# Side-chain changes in a minibinder against a molybdenum-pterin-binding protein

A site that mixes nonpolar side chains with charges of both signs poses a chemical problem: a binder must cover the oily surface without stripping water from charged groups that it cannot pair. The molybdenum-pterin-binding protein of Caminibacter mediatlanticus presented such a site, formed largely by strands.

Target sequence, possibly one domain of the protein: MNEIVCNLKEIKSKDNINLLTFEKDNNLIQVLILQMNVGLKLGDKAVLYIKPTKIFLSKEKYLFDNVLPVNILDIRKGEIVSLIKAKFIDSVFEVVMLNEYINFEKKAFMLFKASDISIRKKID

Starting minibinder, 72 residues: MTEEEREKVREIGRKWLGEGVKKIPVESVDMQIYFIFVVNEALNYFEDRGKLVPPQEVRDILEEVFNEVKNQ

Co-folded model of the target and the binder:
């Protein structure tokens, strides 16, 4: 849940800031980190993780660090926030959003900052 | 995860899920959302100490703890 298995395509580094660009099915996923804890090389496969509270879903496509198309599987309305399940390719995401900002039904774009997604492990 | 790390996750779970089940209906969507915040709390604990632990293993442990505390 909330994990993306993808391949490291590009590393761009300056002043201890590392921008890693991953790829899954021609979708780019950018990760900003201050240090490389996982020993990744170009072409390596890794598991990325993003917390449900760091994802925004929108009917409209916006210019953002990460923009991924998703299918909405379920919307469960709570008192203040809703729990949404969304599918990106073969990955299912739980998303927690304020009730007022849910403007989608079947399809949406998953938006998140490059600094809000992390590398959890390398796949050997 | 080490057994010490697993026991720390259980400790966090007993604290927060133990409180949550007293205030939130256990079969509600609000309880499911609260559970997600507890998973985040456990992950943050390790991240603050420079450790990245497997999120699914943390979630599995917290599900076990939830089942324990909701029956008390």
């Amino acid at each position: 849940m909330n994990e993306i298995v993808c391949n490291l395509k590009e590393i761009k580094s300056k002043d201890n800031i590392n921008l890693l660009t991953f790829e899954k099915d021609n979708n780019l996923i950018q990760v900003l980190i201050l240090q490389m804890n996982v020993g990744l090389k170009l072409g390596d496969k890794a598991v990325l993780y993003i917390k449900p509270t760091k994802i925004f879903l929108s009917k409209e496509k916006y210019l953002f660090d990460n923009v991924l198309p998703v299918n909405i599987l379920d919307i469960r309305k709570g008192e203040i926030v809703s729990l949404i399940k969304a599918k990106f390719i073969d990955s299912v995401f739980e998303v927690v959003m304020l009730n007022e900002y849910i403007n989608f039904e079947k399809k949406a774009f998953m938006l998140f900052k490059a600094s809000d997604i992390s590398i959890r492990k390398k796949i050997d | 995860m080490t057994e010490e790390e697993r026991e720390k996750v259980r400790e966090i779970g007993r604290k927060w899920l133990g409180e949550g089940v007293k205030k939130i209906p256990v079969e509600s969507v609000d309880m499911q959302i609260y559970f997600i915040f507890v998973v985040n709390e456990a992950l943050n604990y390790f991240e603050d100490r420079g450790k990245l632990v497997p999120p699914q293993e943390v979630r599995d442990i917290l599900e076990e703890v939830f089942n324990e505390v909701k029956n008390q």

All structures and effects on binding described here were computed, not measured. The binder met the target mainly through its second helix, with additional contacts from the third. Each round mutated the working design, meaning the best-ranked sequence up to that point.

Round 1. I33L changed a second-helix isoleucine that rested against target Val81, Ser82 and Leu83. The variant ranked worse and was set aside. It could not be placed reliably on the target. Because leucine has the same size and similar hydrophobicity, the position of the branch probably mattered.

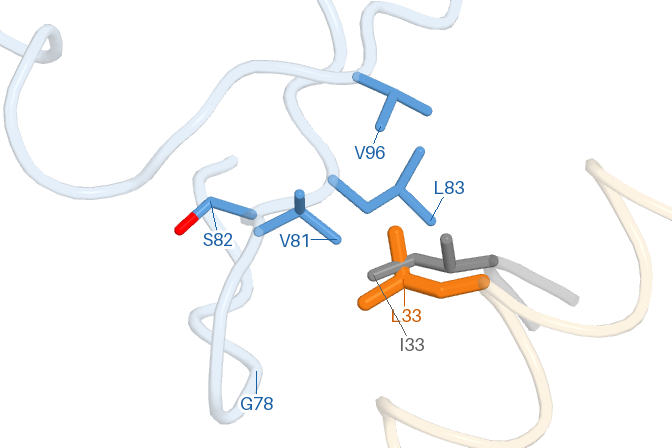
I33L near target Val81, Ser82 and Leu83, with the old side chain in gray, the new one in orange and target residues in blue. Throughout, dashed lines are the polar contacts of just the one model drawn; the text goes by what most predictions agree on, which may be fewer bonds.

Round 2. L52E put an acid in a binder loop, where leucine had only grazed target Ile119 and Arg120. The modelled interaction got weaker, so leucine stayed. Glu52 formed a salt bridge with Arg120, but binder Glu47 lost its own, suggesting that the acids competed for one partner.

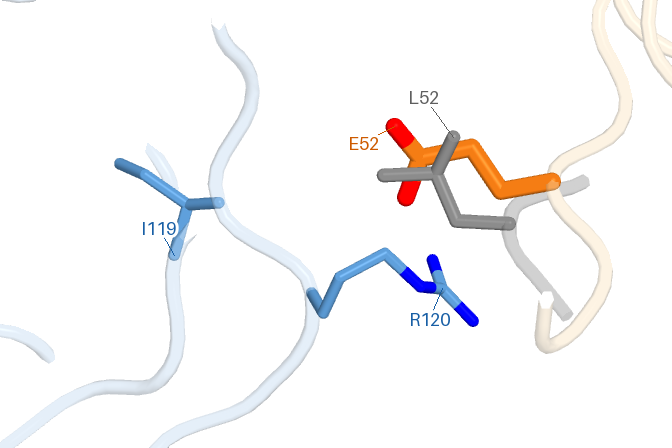
L52E beside target Ile119 and Arg120.

Round 3. I33M offered an unbranched, flexible side chain to the isoleucine's patch on target Val81, Ser82 and Leu83. It was predicted to destabilize the complex greatly and was discarded. No dependable binding geometry emerged, and hydrophobicity alone again seemed insufficient here.

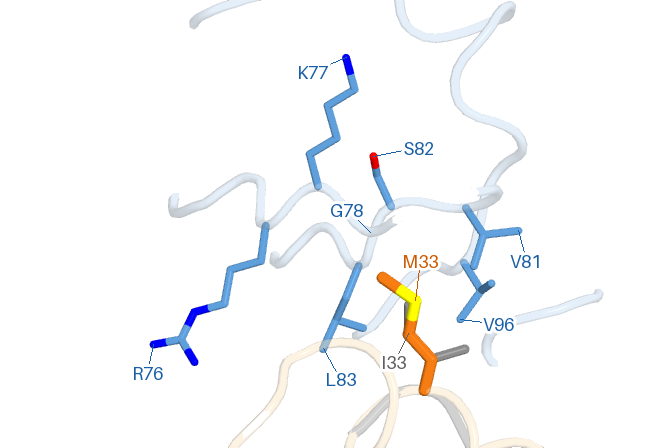
I33M with target Arg76, Val81, Ser82 and Leu83.

Round 4. E41L replaced a second-helix glutamate that had no persistent contact with the target. This variant ranked better and became the working design. Leu41 made no lasting contact either, so the contacts did not explain the gain. Leucine may have favored the binder's own helical fold.

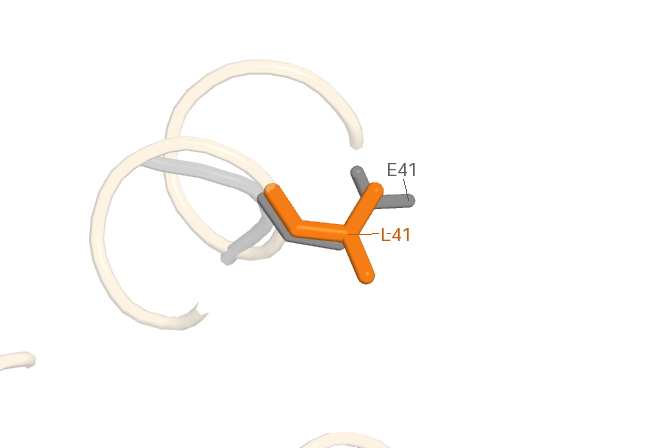
E41L, with no target residue near enough to be drawn.

Round 5. I36K introduced a charge where the binder's isoleucine lay against target Pro52, Leu83 and Val96. The modelled interaction became far weaker, and the mutation was dropped. The variant's placement was uncertain, but burying a charged amine among these nonpolar residues would probably be costly.

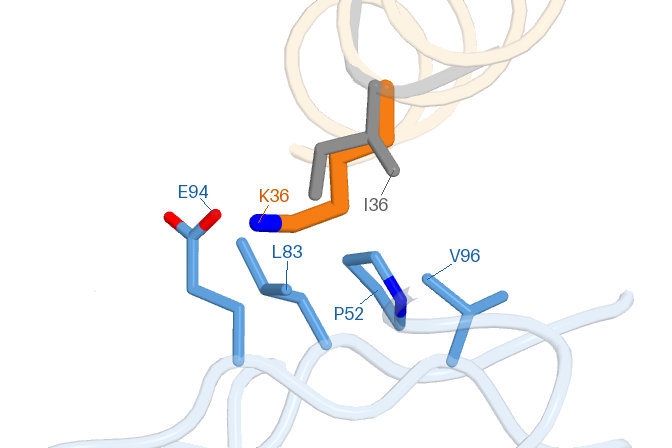
I36K overlaid on the earlier design's pose, with target Pro52, Leu83, Glu94 and Val96.

Round 6. D30Q neutralized and lengthened a binder aspartate that touched target Gly78 and hydrogen-bonded to the backbone of Glu79, close to that residue's negative charge. The design ranked far worse, and Asp30 was retained. Gln30 only brushed these loop residues, and binder Ile33 lost target Ser82, although binder Gln32 gained contact with Leu83. The backbone hydrogen bond was apparently worth more than relief from charge repulsion.

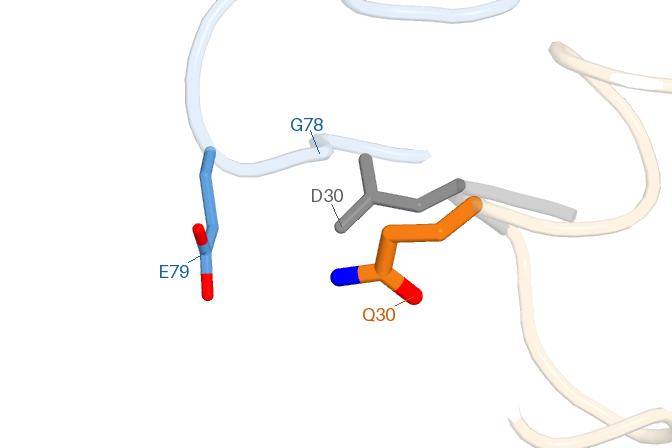
D30Q next to target Gly78 and Glu79.

Round 7. E47F substituted an aromatic ring for the second-helix glutamate that formed salt bridges with target Lys51 and Arg120. A large destabilization of the complex was predicted, and the working design stood. No reliable bound arrangement was found, plausibly because phenylalanine could not replace the charge pairing.

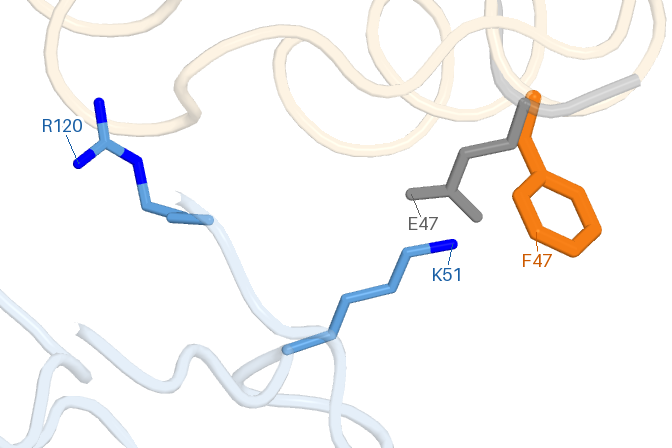
E47F with target Lys51 and Arg120.

Round 8. N40Q added a methylene group to a second-helix asparagine that hydrogen-bonded to target Thr53. The modelled interaction got stronger, and the mutation was carried forward alongside E41L. Gln40 bonded to both the side chain and backbone of Thr53 and lay against Lys51, Pro52 and Thr53. Its added packing, its backbone bond or both could have supplied the gain.

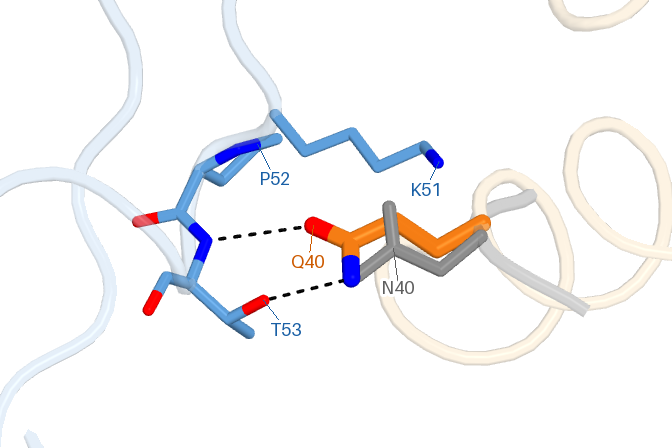
N40Q beside target Lys51, Pro52 and Thr53.

Round 9. E47L placed an aliphatic side chain where the binder's glutamate paired with target Lys51 and Arg120. It ranked far worse and was not kept. As with phenylalanine, the binder could not be positioned with confidence, which pointed to the missing carboxylate more than to the bulk of a ring.

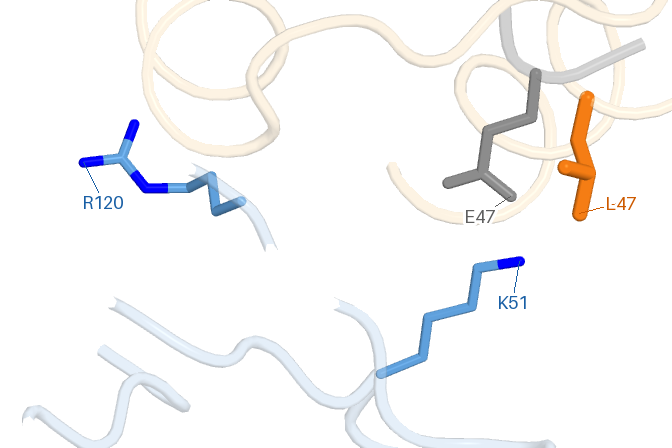
E47L near target Lys51 and Arg120.

Round 10. D30Q and I36V were made together. Binder Asp30 had touched target Glu79 and bonded to its backbone, while Ile36 had contacted target Pro52, Leu83, Glu94 and Val96. The pair was predicted to destabilize the complex severely, and neither was adopted. Gln30 skimmed Gly78 and Glu79, and Val36 reached only Pro52. Binder Ile33 and Leu43 also lost contact with target Ser82 and Lys51, respectively. Valine looked too short, but D30Q had been very damaging alone, so the cost of I36V remained unknown.

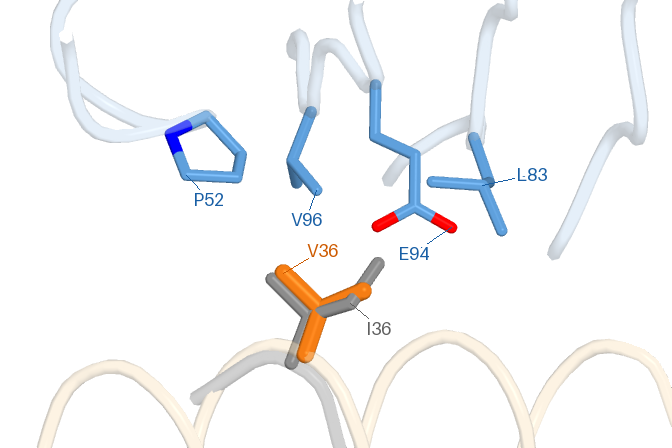
I36V among target Pro52, Leu83, Glu94 and Val96.

Round 11. I33T kept the branch point of the isoleucine on target Val81, Ser82 and Leu83, in a smaller, polar side chain. The modelled interaction weakened sharply, and Ile33 remained. No trustworthy pose was obtained. Taken with leucine and methionine, this suggested a need for both isoleucine's shape and its nonpolar bulk.

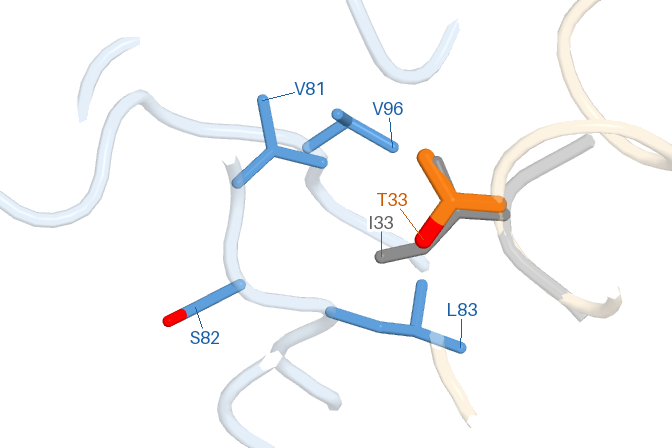
I33T with target Val81, Ser82, Leu83 and Val96.

Round 12. Q40V and N44D altered neighboring turns of the second helix. Gln40 had contacted target Lys51 and Pro52 and hydrogen-bonded to Thr53, while Asn44 had hydrogen-bonded to Lys51. Together they were predicted to stabilize the complex, and both entered the working design. Val40 kept only the packing against Lys51, and Asp44 formed a salt bridge with the same lysine. The new charge pair may have outweighed the lost bonds to Thr53, although neither mutation was tested alone.

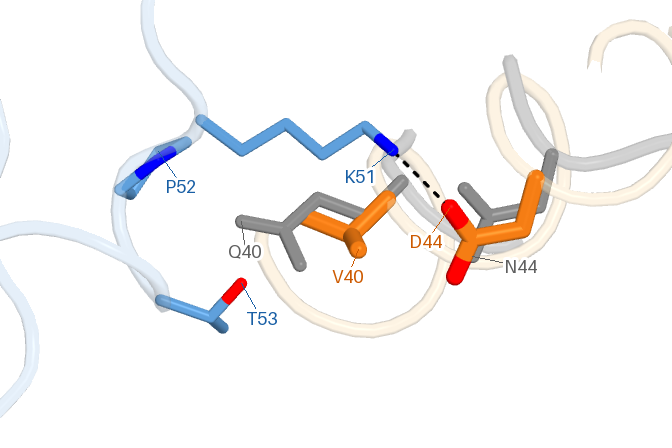
Q40V and N44D near target Lys51, Pro52 and Thr53.

Round 13. P55E replaced a third-helix proline that sat against target Tyr49 and Arg120. The result ranked worse, so proline was kept. Glu55 touched Tyr49 but lost Arg120 and formed no salt bridge, while binder Leu52 gained contact with target Ser118. The compact ring probably fitted this surface better than a flexible acid.

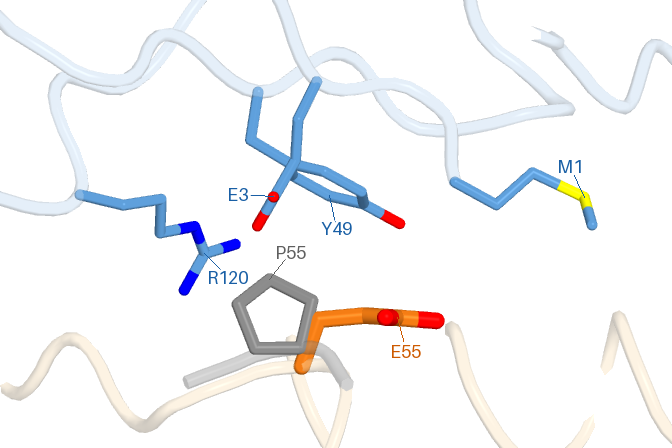
P55E with target Met1, Glu3, Tyr49 and Arg120.

Round 14. V40G removed a binder side chain that leaned on target Lys51. The modelled interaction grew weaker, and valine stayed. Glycine scarcely reached the lysine, so lost packing and a more flexible helix were both plausible causes.

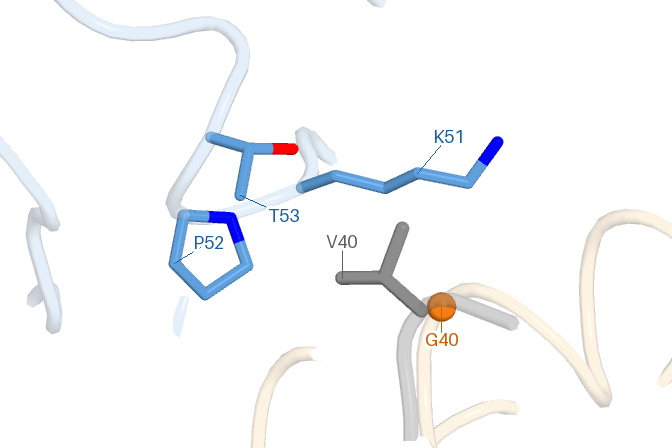
V40G beside target Lys51, Pro52 and Thr53.

Round 15. V29I and P55F enlarged binder residues at opposite ends of the interface, where Val29 met target Arg76 and Lys77 and Pro55 met Tyr49 and Arg120. The combination ranked far worse and was abandoned. Its binding geometry was unresolved. Crowding at either end was possible, but the effects could not be separated.

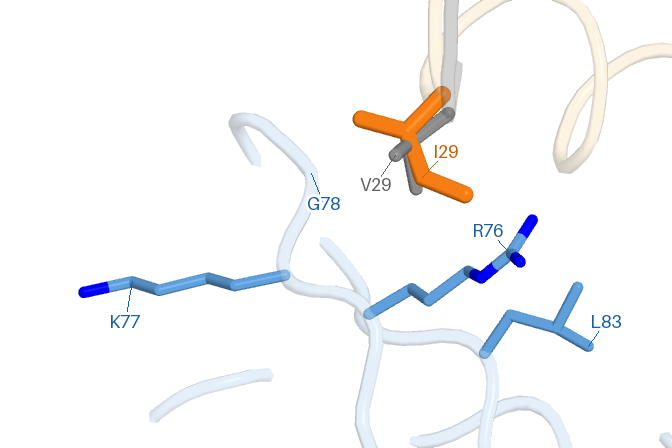
V29I near target Arg76, Lys77, Gly78 and Leu83.

Round 16. V40P put proline in place of the second-helix valine that touched target Lys51. It was predicted to destabilize the complex greatly, leaving the working design unchanged. No convincing placement was found. Proline lacks a backbone amide hydrogen and probably distorted the helix that carried most of the interface.

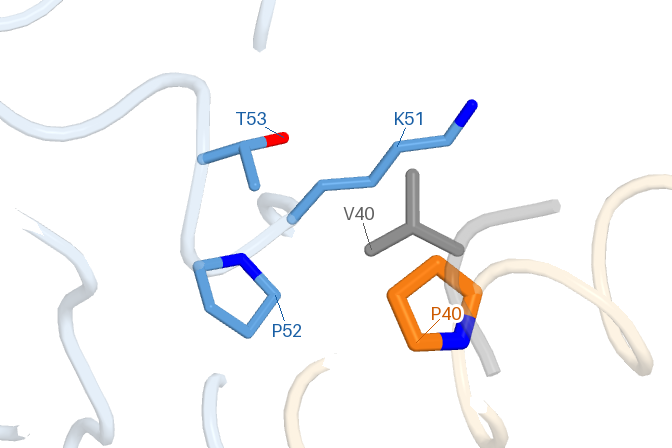
V40P with target Lys51, Pro52 and Thr53.

Round 17. I36Y brought a phenol ring to the position where isoleucine covered target Pro52, Leu83, Glu94 and Val96. The modelled interaction got much weaker, and Ile36 was retained. Tyr36 touched Leu83 and Glu94 and hydrogen-bonded to the latter, but lost Pro52 and Val96, while binder Ile33 lost Leu83. The new bond apparently could not repay the disrupted nonpolar packing.

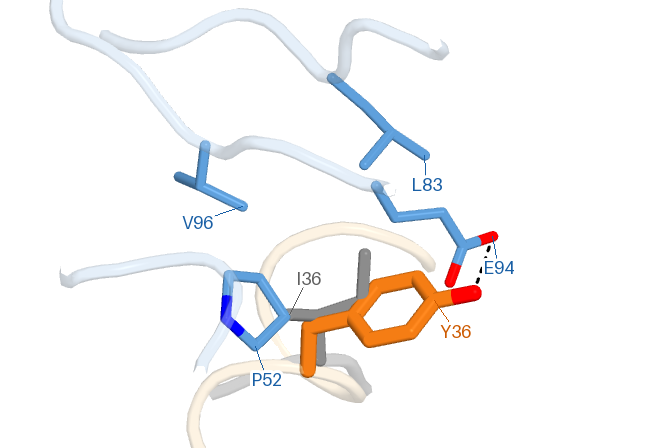
I36Y among target Pro52, Leu83, Glu94 and Val96.

The best design came from round 12 and ranked far better than the start, from which it differed by N40V, E41L and N44D. Its interface was predicted with confidence.

Final sequence: MTEEEREKVREIGRKWLGEGVKKIPVESVDMQIYFIFVVVLALDYFEDRGKLVPPQEVRDILEEVFNEVKNQ

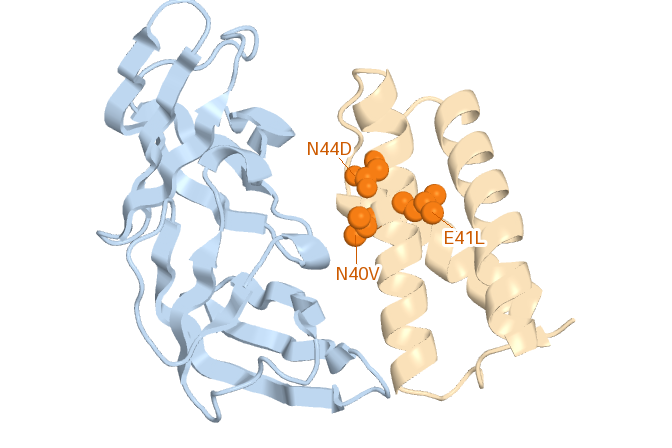
The whole final complex, with the target in pale blue, the binder in pale orange and side chains that differ from the start as orange spheres.

Against this target, the predictions favored an intact helix with a closely fitted nonpolar center. Binder Ile33 covered target Val81, Ser82 and Leu83, and Ile36 covered Pro52, Leu83, Glu94 and Val96. Farther along, they favored acids facing the target's basic residues, with Asp44 paired to Lys51 and Glu47 to both Lys51 and Arg120. Binder position 40 did best with a side chain resting on Lys51, either glutamine or, alongside Asp44, valine. Asp30 suited the backbone of target Glu79, Pro55 suited Tyr49 and Arg120, and Leu41 helped without steady contact. Binder Gln32, Phe37, Leu43, Val53 and Arg59 also touched the target but were never varied, and Val29 was changed only as part of a pair.

The predictions disfavored reshaping Ile33, placing a charge or a large ring at position 36, exchanging Asp30 for glutamine, making position 47 nonpolar, and putting glycine or proline at position 40. Extra acids near target Arg120, at binder positions 52 and 55, also ranked worse, each giving up an existing contact with that arginine.